Target, an acyl carrier protein from Bacillota: MFEKVRDMLAKQLNLSADQIKPESDVVKDLGADSLDVVELLISLEDDYGISIPEDDIVNVKTVQDIVDMIEKLNK

Starting design, an 87-residue minibinder: SNGEEEAIRDRARRLLAAPIFRIVRRAVRRRARRALRAARDEEGPLDEAQVRRIRERTRRETVRDFRENNEEEFRELYERLKRELRQ

Backbone model:
């Protein structure tokens, strides 16, 4: 799961995958804005056939937070 | 106080993602349904790659439109969230 999210972020933000770690803060470290995060989450919904609750989004900081959220919902 | 204000700004930016997600996801889903229907009407049944391409294009275009056209609305939400956090 981490590798999938990493590769999507790298493509979307024009970063090297090597720049992205599980502990990377998506906003502060990787430079994403709110629309970048939203676009990523919508693409993950489409790829995995899940529906992310709006309330789950407010606590996302790191790439690992996104991975944990998707893994919980994809069960 | 500068540290406190920066923490408020950071929290407001993160909270802003939730209402933006609701608004943008609704528009992406609506536009994707319309684009897929139009493509099926014109070309008949679509394979998985065609559906995926249409969804990806629609998502990218919708996000771009929001970035270009809804900045003031999102700024107003941001300022409201900051006020709530200061209480």
């Amino acid at each position: 799961m981490f590798e999938k999210v990493r590769d999507m972020l790298a493509k979307q933000l024009n970063l090297s995958a090597d720049q992205i770690k599980p502990e990377s803060d998506v906003v502060k470290d990787l430079g994403a804005d709110s629309l970048d995060v939203v676009e990523l989450l919508i693409s993950l919904e489409d790829d995995y056939g899940i529906s992310i609750p709006e309330d789950d989004i407010v606590n996302v900081k790191t790439v690992q937070d996104i991975v944990d959220m998707i893994e919980k919902l994809n069960k | 106080s500068n540290g406190e204000e920066e923490a408020i700004r950071d929290r407001a930016r993160r909270l802003l993602a939730a209402p933006i997600f609701r608004i943008v996801r609704r528009a992406v889903r609506r536009r994707a349904r319309r684009a897929l229907r139009a493509a099926r009407d014109e070309e008949g049944p679509l394979d998985e790659a065609q559906v995926r391409r249409i969804r990806e294009r629609t998502r990218r275009e919708t996000v771009r439109d929001f970035r270009e056209n809804n900045e003031e609305e999102f700024r107003e939400l941001y300022e409201r969230l900051k006020r709530e956090l200061r209480q």

The site is a largely helical face of the target, where the nonpolar L35, V37, V38, L41, I42, I52 and I57 lie among the acidic D33, D36, E39, E45, D46 and E54. The binder meets it with helices 1 and 2. All structures and outcomes here come from computational prediction, and none from experiment. Each candidate is built from, and compared with, the best design so far, called the incumbent. Mutated residues always belong to the binder, and their contact partners to the target.

## Candidate 1: R14K

R14, in helix 1, forms a salt bridge with target D25 and rests against K61. With R14K, the binder is predicted to bind just as strongly, and the starting design remains the incumbent. K14 gives up those contacts and lies against target V58, suggesting that the bridge to D25 is dispensable.

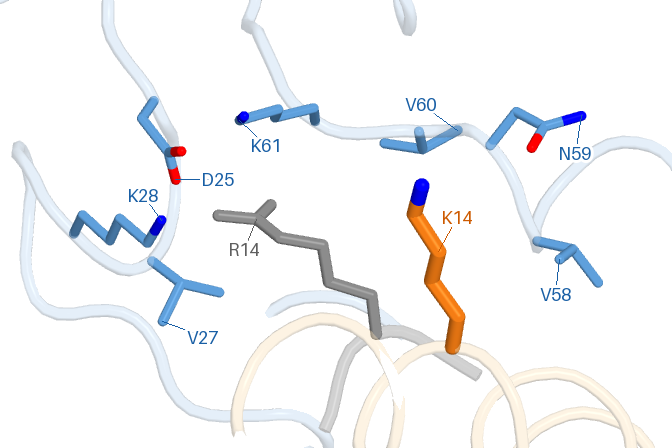
Close-up of R14K with target D25, V58 and K61, showing the old side chain in gray, the new one in orange and target residues in blue. Here and below, any dashes link polar atoms that lie close in one sampled model; the text goes by what most predictions agree on, which may be fewer bonds.

## Candidate 2: A17V

A17, in helix 1, only grazes target S34, V38 and I57. Predicted binding is improved in the A17V variant, which becomes the incumbent. V17 packs against target S34, V37 and I57, and binder R25 gains a hydrogen bond to target S51. The branched nonpolar side chain probably fills space that alanine leaves open.

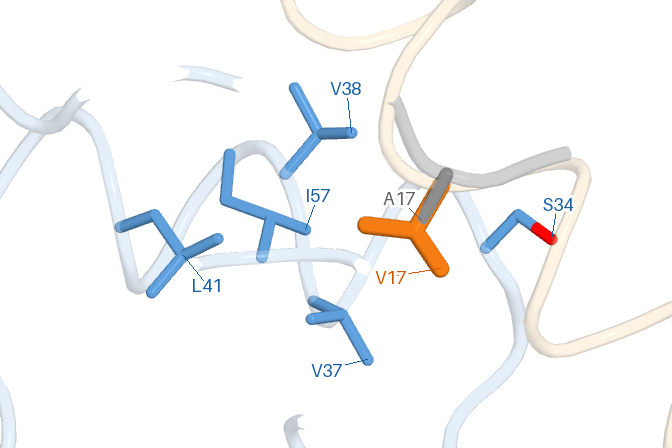
Close-up of A17V with target S34, V37, V38 and I57.

## Candidate 3: R67E and F74Y

In helix 2, R67 forms salt bridges with target D33 and D36, and both R67 and F74 touch L35. The double mutation is expected to leave the binder less able to bind, and is dropped. E67 still touches target L35 but places a negative charge near D33, while Y74 has no stable contact. Charge repulsion is a plausible cause, although the tyrosine may contribute.

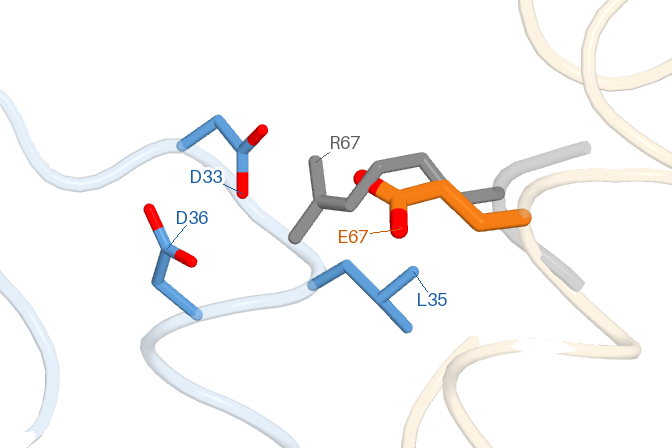
Close-up of R67E with target D33, L35 and D36.

## Candidate 4: V17E and P45A

V17 sits against target S34, V37 and I57, whereas the loop residue P45 has no lasting contact. With V17E and P45A, the binder is predicted to bind less strongly, so the incumbent stays. E17 hydrogen-bonds to target S34 and still touches V37 but loses I57, and A45 remains off the interface. A carboxylate probably suits this partly nonpolar spot poorly, though an effect of the loop mutation cannot be excluded.

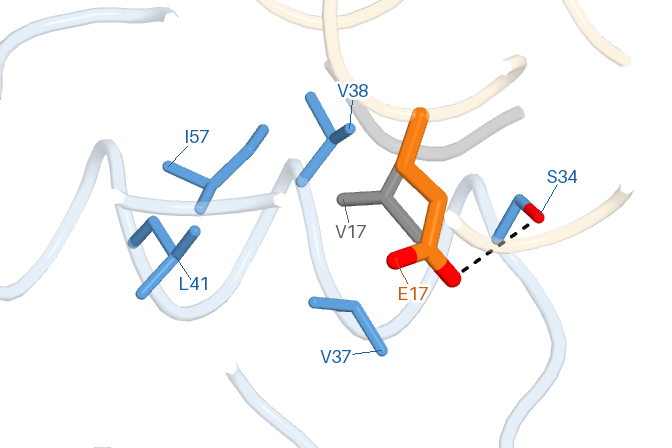
Close-up of V17E with target S34, V37 and I57.

## Candidate 5: R9E and R52K

Neither R9 in helix 1 nor R52 in helix 2 contacts the target consistently. Computed binding is essentially unchanged in the R9E/R52K variant, and neither mutation is kept. E9 also makes no stable contact, and K52 only brushes target D47. Both positions appear peripheral enough to tolerate these substitutions.

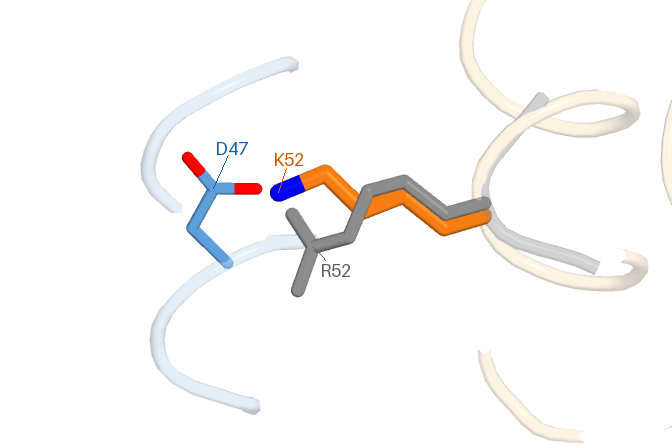
Close-up of R52K with target D47.

## Candidate 6: R52K

Here R52, which has no regular partner on the target, is mutated alone. R52K is expected to leave the binder about as able to bind, and the incumbent is retained. K52 again skims target D47. Together with the previous candidate, this implies that R9E also has little effect.

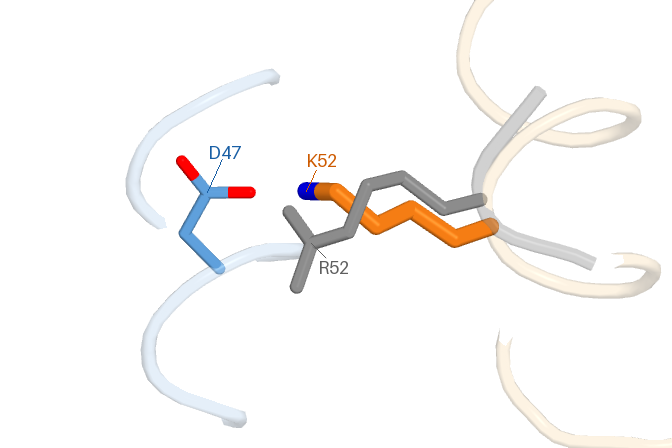
Close-up of R52K with target D47.

## Candidate 7: A27I

A27 lies in helix 1 and makes no sustained contact with the target. If the binder carries A27I, it is predicted to bind less strongly, and the mutation is discarded. I27 does not engage the target either, and binder F66 gains a contact with target L35. These contacts do not explain the decline.

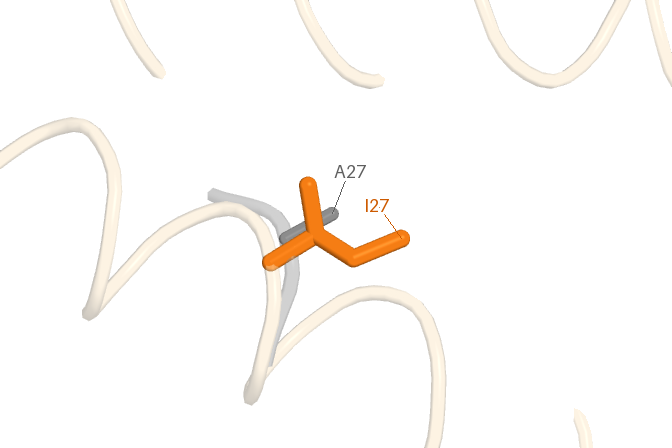
Close-up of A27I, with no target residue near enough to be drawn.

## Candidate 8: R59H

R59, in helix 2, runs along target E39, I42 and S43 and forms a salt bridge with D46. Modelled binding is impaired in the R59H variant, which is set aside. H59 retains only the contact with target I42. Histidine is shorter and mostly neutral, so it probably cannot pair as well with the surrounding carboxylates.

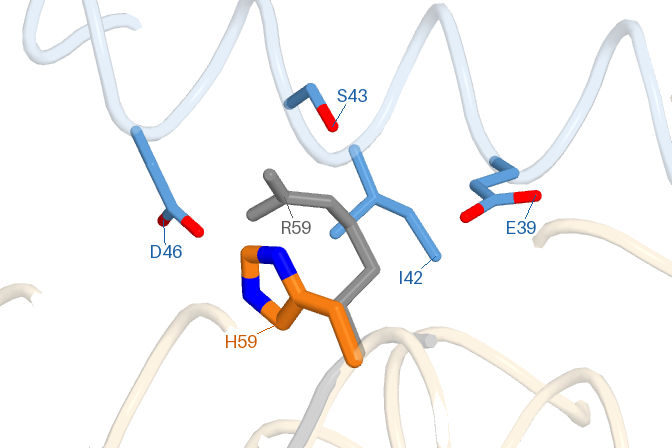
Close-up of R59H with target E39, I42, S43 and D46.

## Candidate 9: R25Y

R25, in helix 1, lies against target I42, forms a salt bridge with E45, and hydrogen-bonds to S51 and the backbone of I52. R25Y is predicted to leave the binder far less able to bind, and is not adopted. Y25 still touches target I42 and E45, but the salt bridge and hydrogen bonds disappear, and binder F21 loses target I52. Packing alone apparently cannot replace the charge and hydrogen-bond donors of arginine.

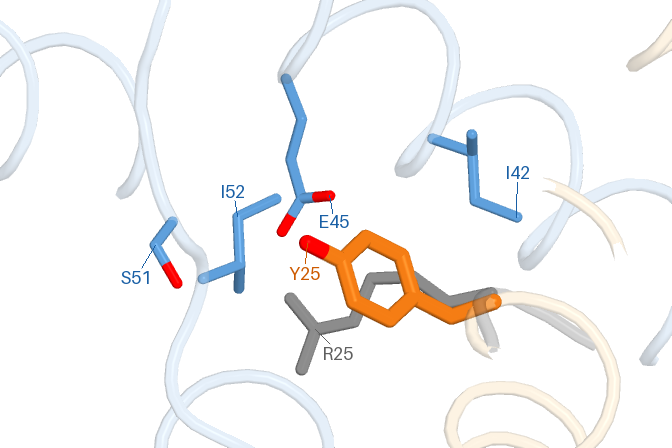
Close-up of R25Y with target I42, E45, S51 and I52.

## Candidate 10: V28I

V28, in helix 1, contacts target I42. With V28I, the binder is expected to bind less strongly, so valine stays. I28 touches the same residue, while binder F21 loses its contact with target I52. The extra methylene may nudge the helix out of its close fit, although the contacts offer only weak evidence.

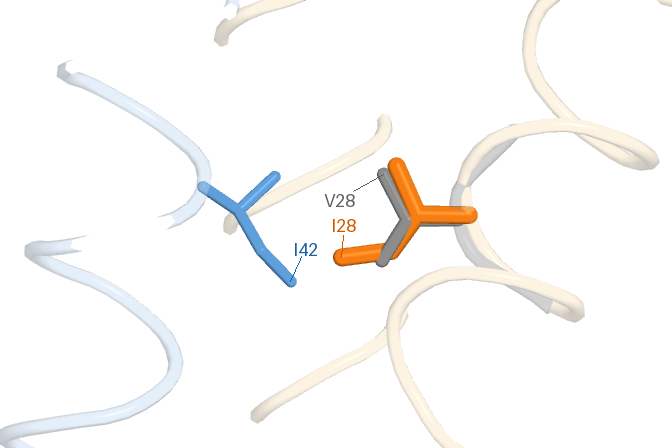
Close-up of V28I with target I42.

## Candidate 11: I20V and R59K

I20, in helix 1, rests on target L35 and V38, while R59 spans E39, I42 and S43 and pairs with D46. Predicted binding is about the same in the I20V/R59K variant, and the incumbent stands. V20 preserves the isoleucine's contacts. K59 still touches target I42, shifts the salt bridge to E39 and hydrogen-bonds to S43. Set beside R59H, this suggests that position 59 needs a long, positive side chain more than a particular acidic partner.

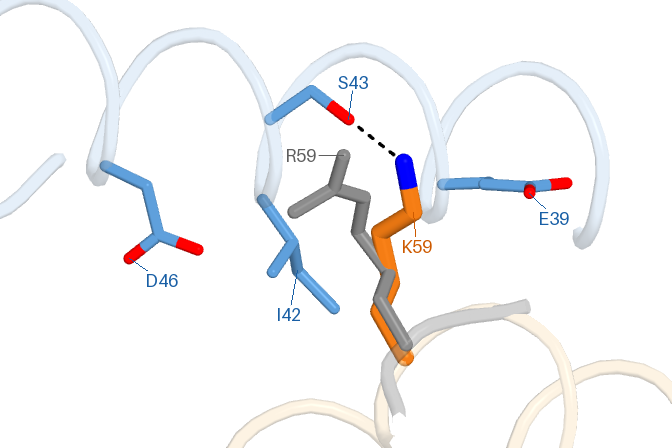
Close-up of R59K with target E39, I42, S43 and D46.

## Candidate 12: R25P and V63L

R25 engages target I42, E45, S51 and I52, and V63, in helix 2, touches L35 and E39. Together, R25P and V63L are predicted to leave the binder much less able to bind, and neither is kept. No reliable bound arrangement emerges, so new contacts cannot be assigned. Proline removes the arginine's charge and may distort helix 1, making it the likelier cause, but V63L is not tested separately.

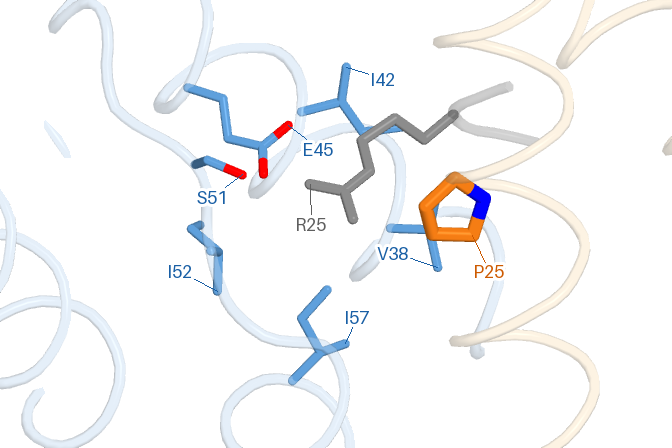
Close-up of R25P with target I42, E45, S51 and I52.

## Candidate 13: P19I and F74I

P19, in helix 1, has no persistent contact with the target, and F74 leans on target L35. With P19I and F74I, the binder is predicted to bind more strongly, and this candidate becomes the incumbent. I19 stays off the interface, and I74 keeps the contact with target L35.

The contacts along helix 1 also shift. Binder R14 exchanges its salt bridge with target D25 for a hydrogen bond to the V58 backbone, and binder R13 trades a backbone hydrogen bond to target S34 for packing against V27. Removing proline may let the helix settle differently, but the gain cannot be assigned to either mutation.

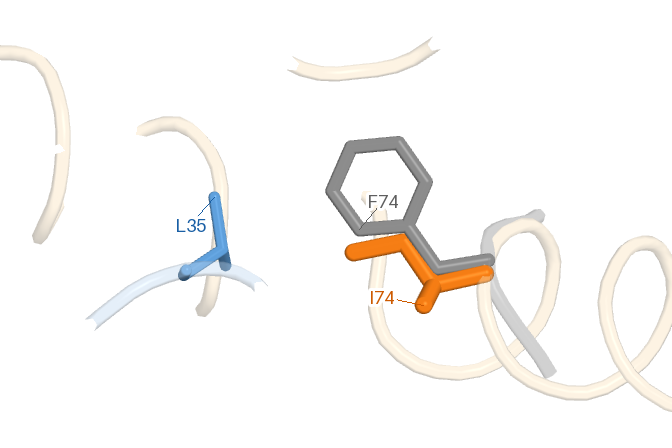
Close-up of F74I with target L35.

## Candidate 14: E6D and V63F

E6, in helix 1, forms a salt bridge with target K28, and V63 contacts L35 and E39. Computed binding is impaired in the E6D/V63F variant, which is dropped. The shorter D6 loses the bridge. F63 additionally reaches target V38 and I42, but binder V24 and V28 lose their respective contacts with those residues. The ring may displace existing packing, and either this or the lost bridge could account for the result.

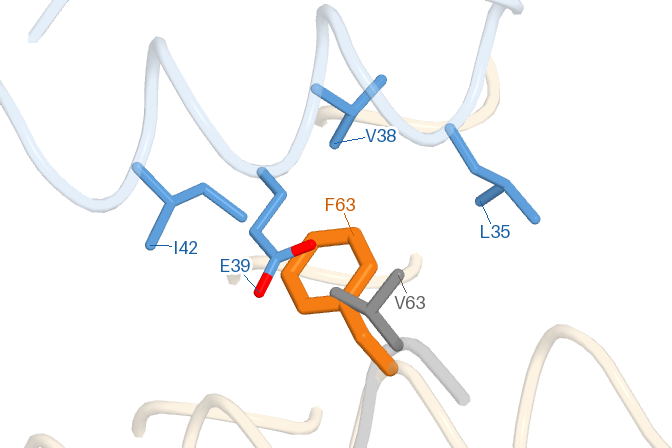
Close-up of V63F with target L35, V38, E39 and I42.

## Candidate 15: F66V and R75E

In helix 2, F66 touches target L35, while R75 has no stable partner on the target. F66V with R75E is expected to leave the binder just as able to bind, and the incumbent is unchanged. V66 still reaches target L35, although binder V63 no longer does, and E75 remains off the interface. An aromatic ring therefore seems unnecessary at position 66.

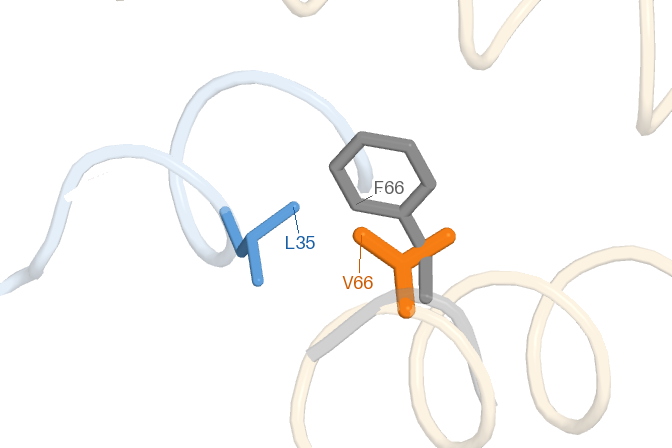
Close-up of F66V with target L35.

## Candidate 16: D10A and F21L

In helix 1, D10 pairs with target K61 but lies near the like-charged D25. F21 nestles among target V38, L41, I42, E45, I52 and I57. With D10A and F21L, the binder is predicted to bind less strongly, and both are discarded. A10 has no lasting contact, and L21 no longer reaches target E45 or I52. Leucine probably underfills the pocket, though losing the bridge to K61 may also matter.

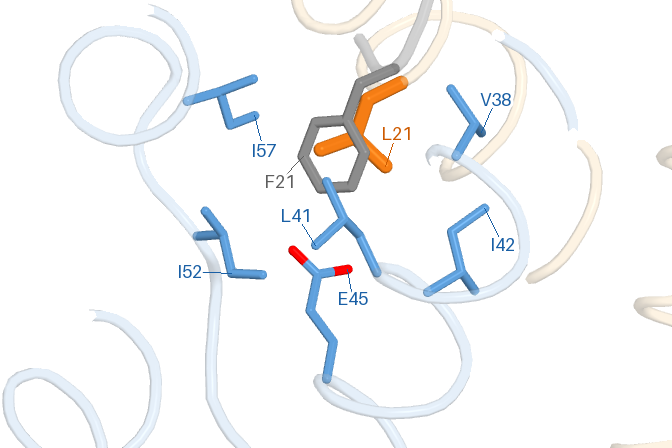
Close-up of F21L with target V38, L41, I42, E45, I52 and I57.

## Candidate 17: R14E and F21I

In the incumbent, R14 lies against target V58 and hydrogen-bonds to its backbone, close to the like-charged K61. F21 occupies the pocket between target V38 and I52. Predicted binding is severely impaired in the R14E/F21I variant, and it is not adopted. E14 touches target V58 without the hydrogen bond, and I21, like leucine, misses E45 and I52. The repeated loss points to a need for the ring, but the steeper decline could stem from the branched shape of isoleucine or the charge reversal at position 14.

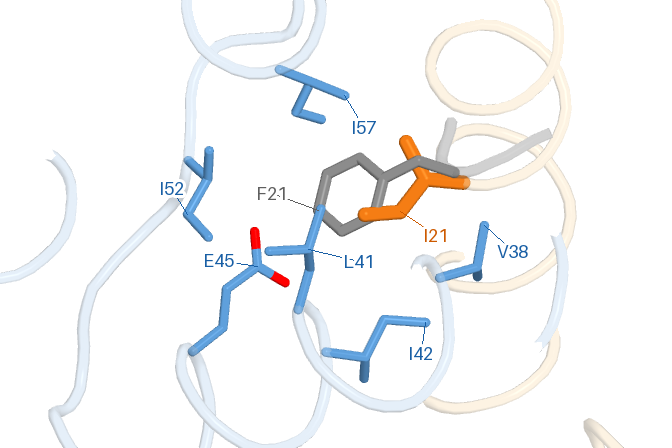
Close-up of F21I with target V38, L41, I42, E45, I52 and I57.

## Candidate 18: R67L

R67 pairs with target D33 and D36 while resting on L35. R67L is expected to leave the binder less able to bind, so arginine is retained. L67 keeps the contact with target L35 but forms no salt bridge, and binder L16 and I74 lose target S34 and L35, respectively. Since even a neutral replacement falls short, the lost attraction probably matters in candidate 3 too, beyond any repulsion.

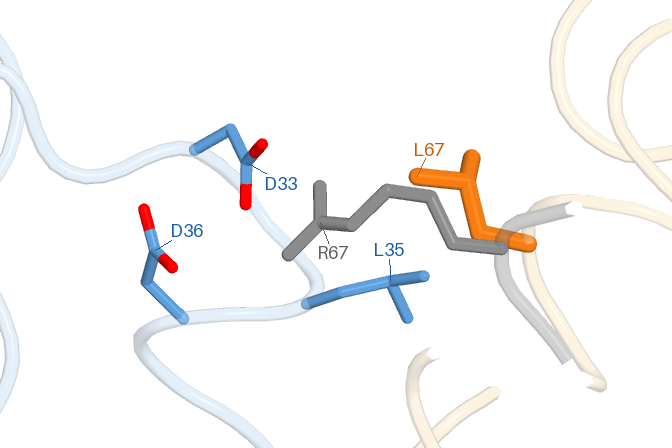
Close-up of R67L with target D33, L35 and D36.

## Final design and preferences of the target

The best design overall is candidate 13, which carries A17V, P19I and F74I. It is predicted to bind far better than the starting design, with a confidently modelled interface.

Final sequence: SNGEEEAIRDRARRLLVAIIFRIVRRAVRRRARRALRAARDEEGPLDEAQVRRIRERTRRETVRDFRENNEEEIRELYERLKRELRQ

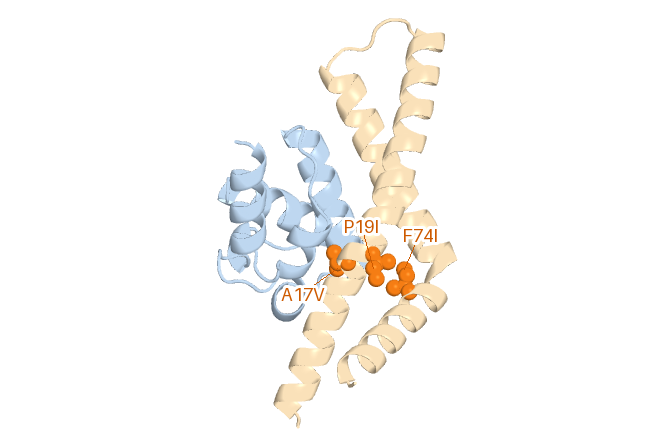
The whole final complex, with the target in pale blue, the binder in pale orange and the side chains that differ from the start as orange spheres.

The predictions favor a closely fitted nonpolar center bordered by positive charge. On the binder, the center calls for valine at 17 against target V37 and I57, valine at 28 against I42 and, on the evidence of double mutants, phenylalanine at 21 reaching I52. Moderate aliphatic side chains appear sufficient at binder positions 20, 66 and 74 around target L35 and V38, and isoleucine at 74 is favored together with isoleucine in place of proline at 19.

At the border, the predictions favor arginine at binder position 25 for target E45, arginine or lysine at 59 for E39 or D46, and arginine at 67 for D33 and D36. They disfavor removing these charges, even when some packing survives, and enlarging binder A27 or V28. Less certainly, because these mutations occur only in pairs, they also argue against glutamate at 14 or 17, proline at 25, a smaller side chain at 21 and a bulkier one at 63.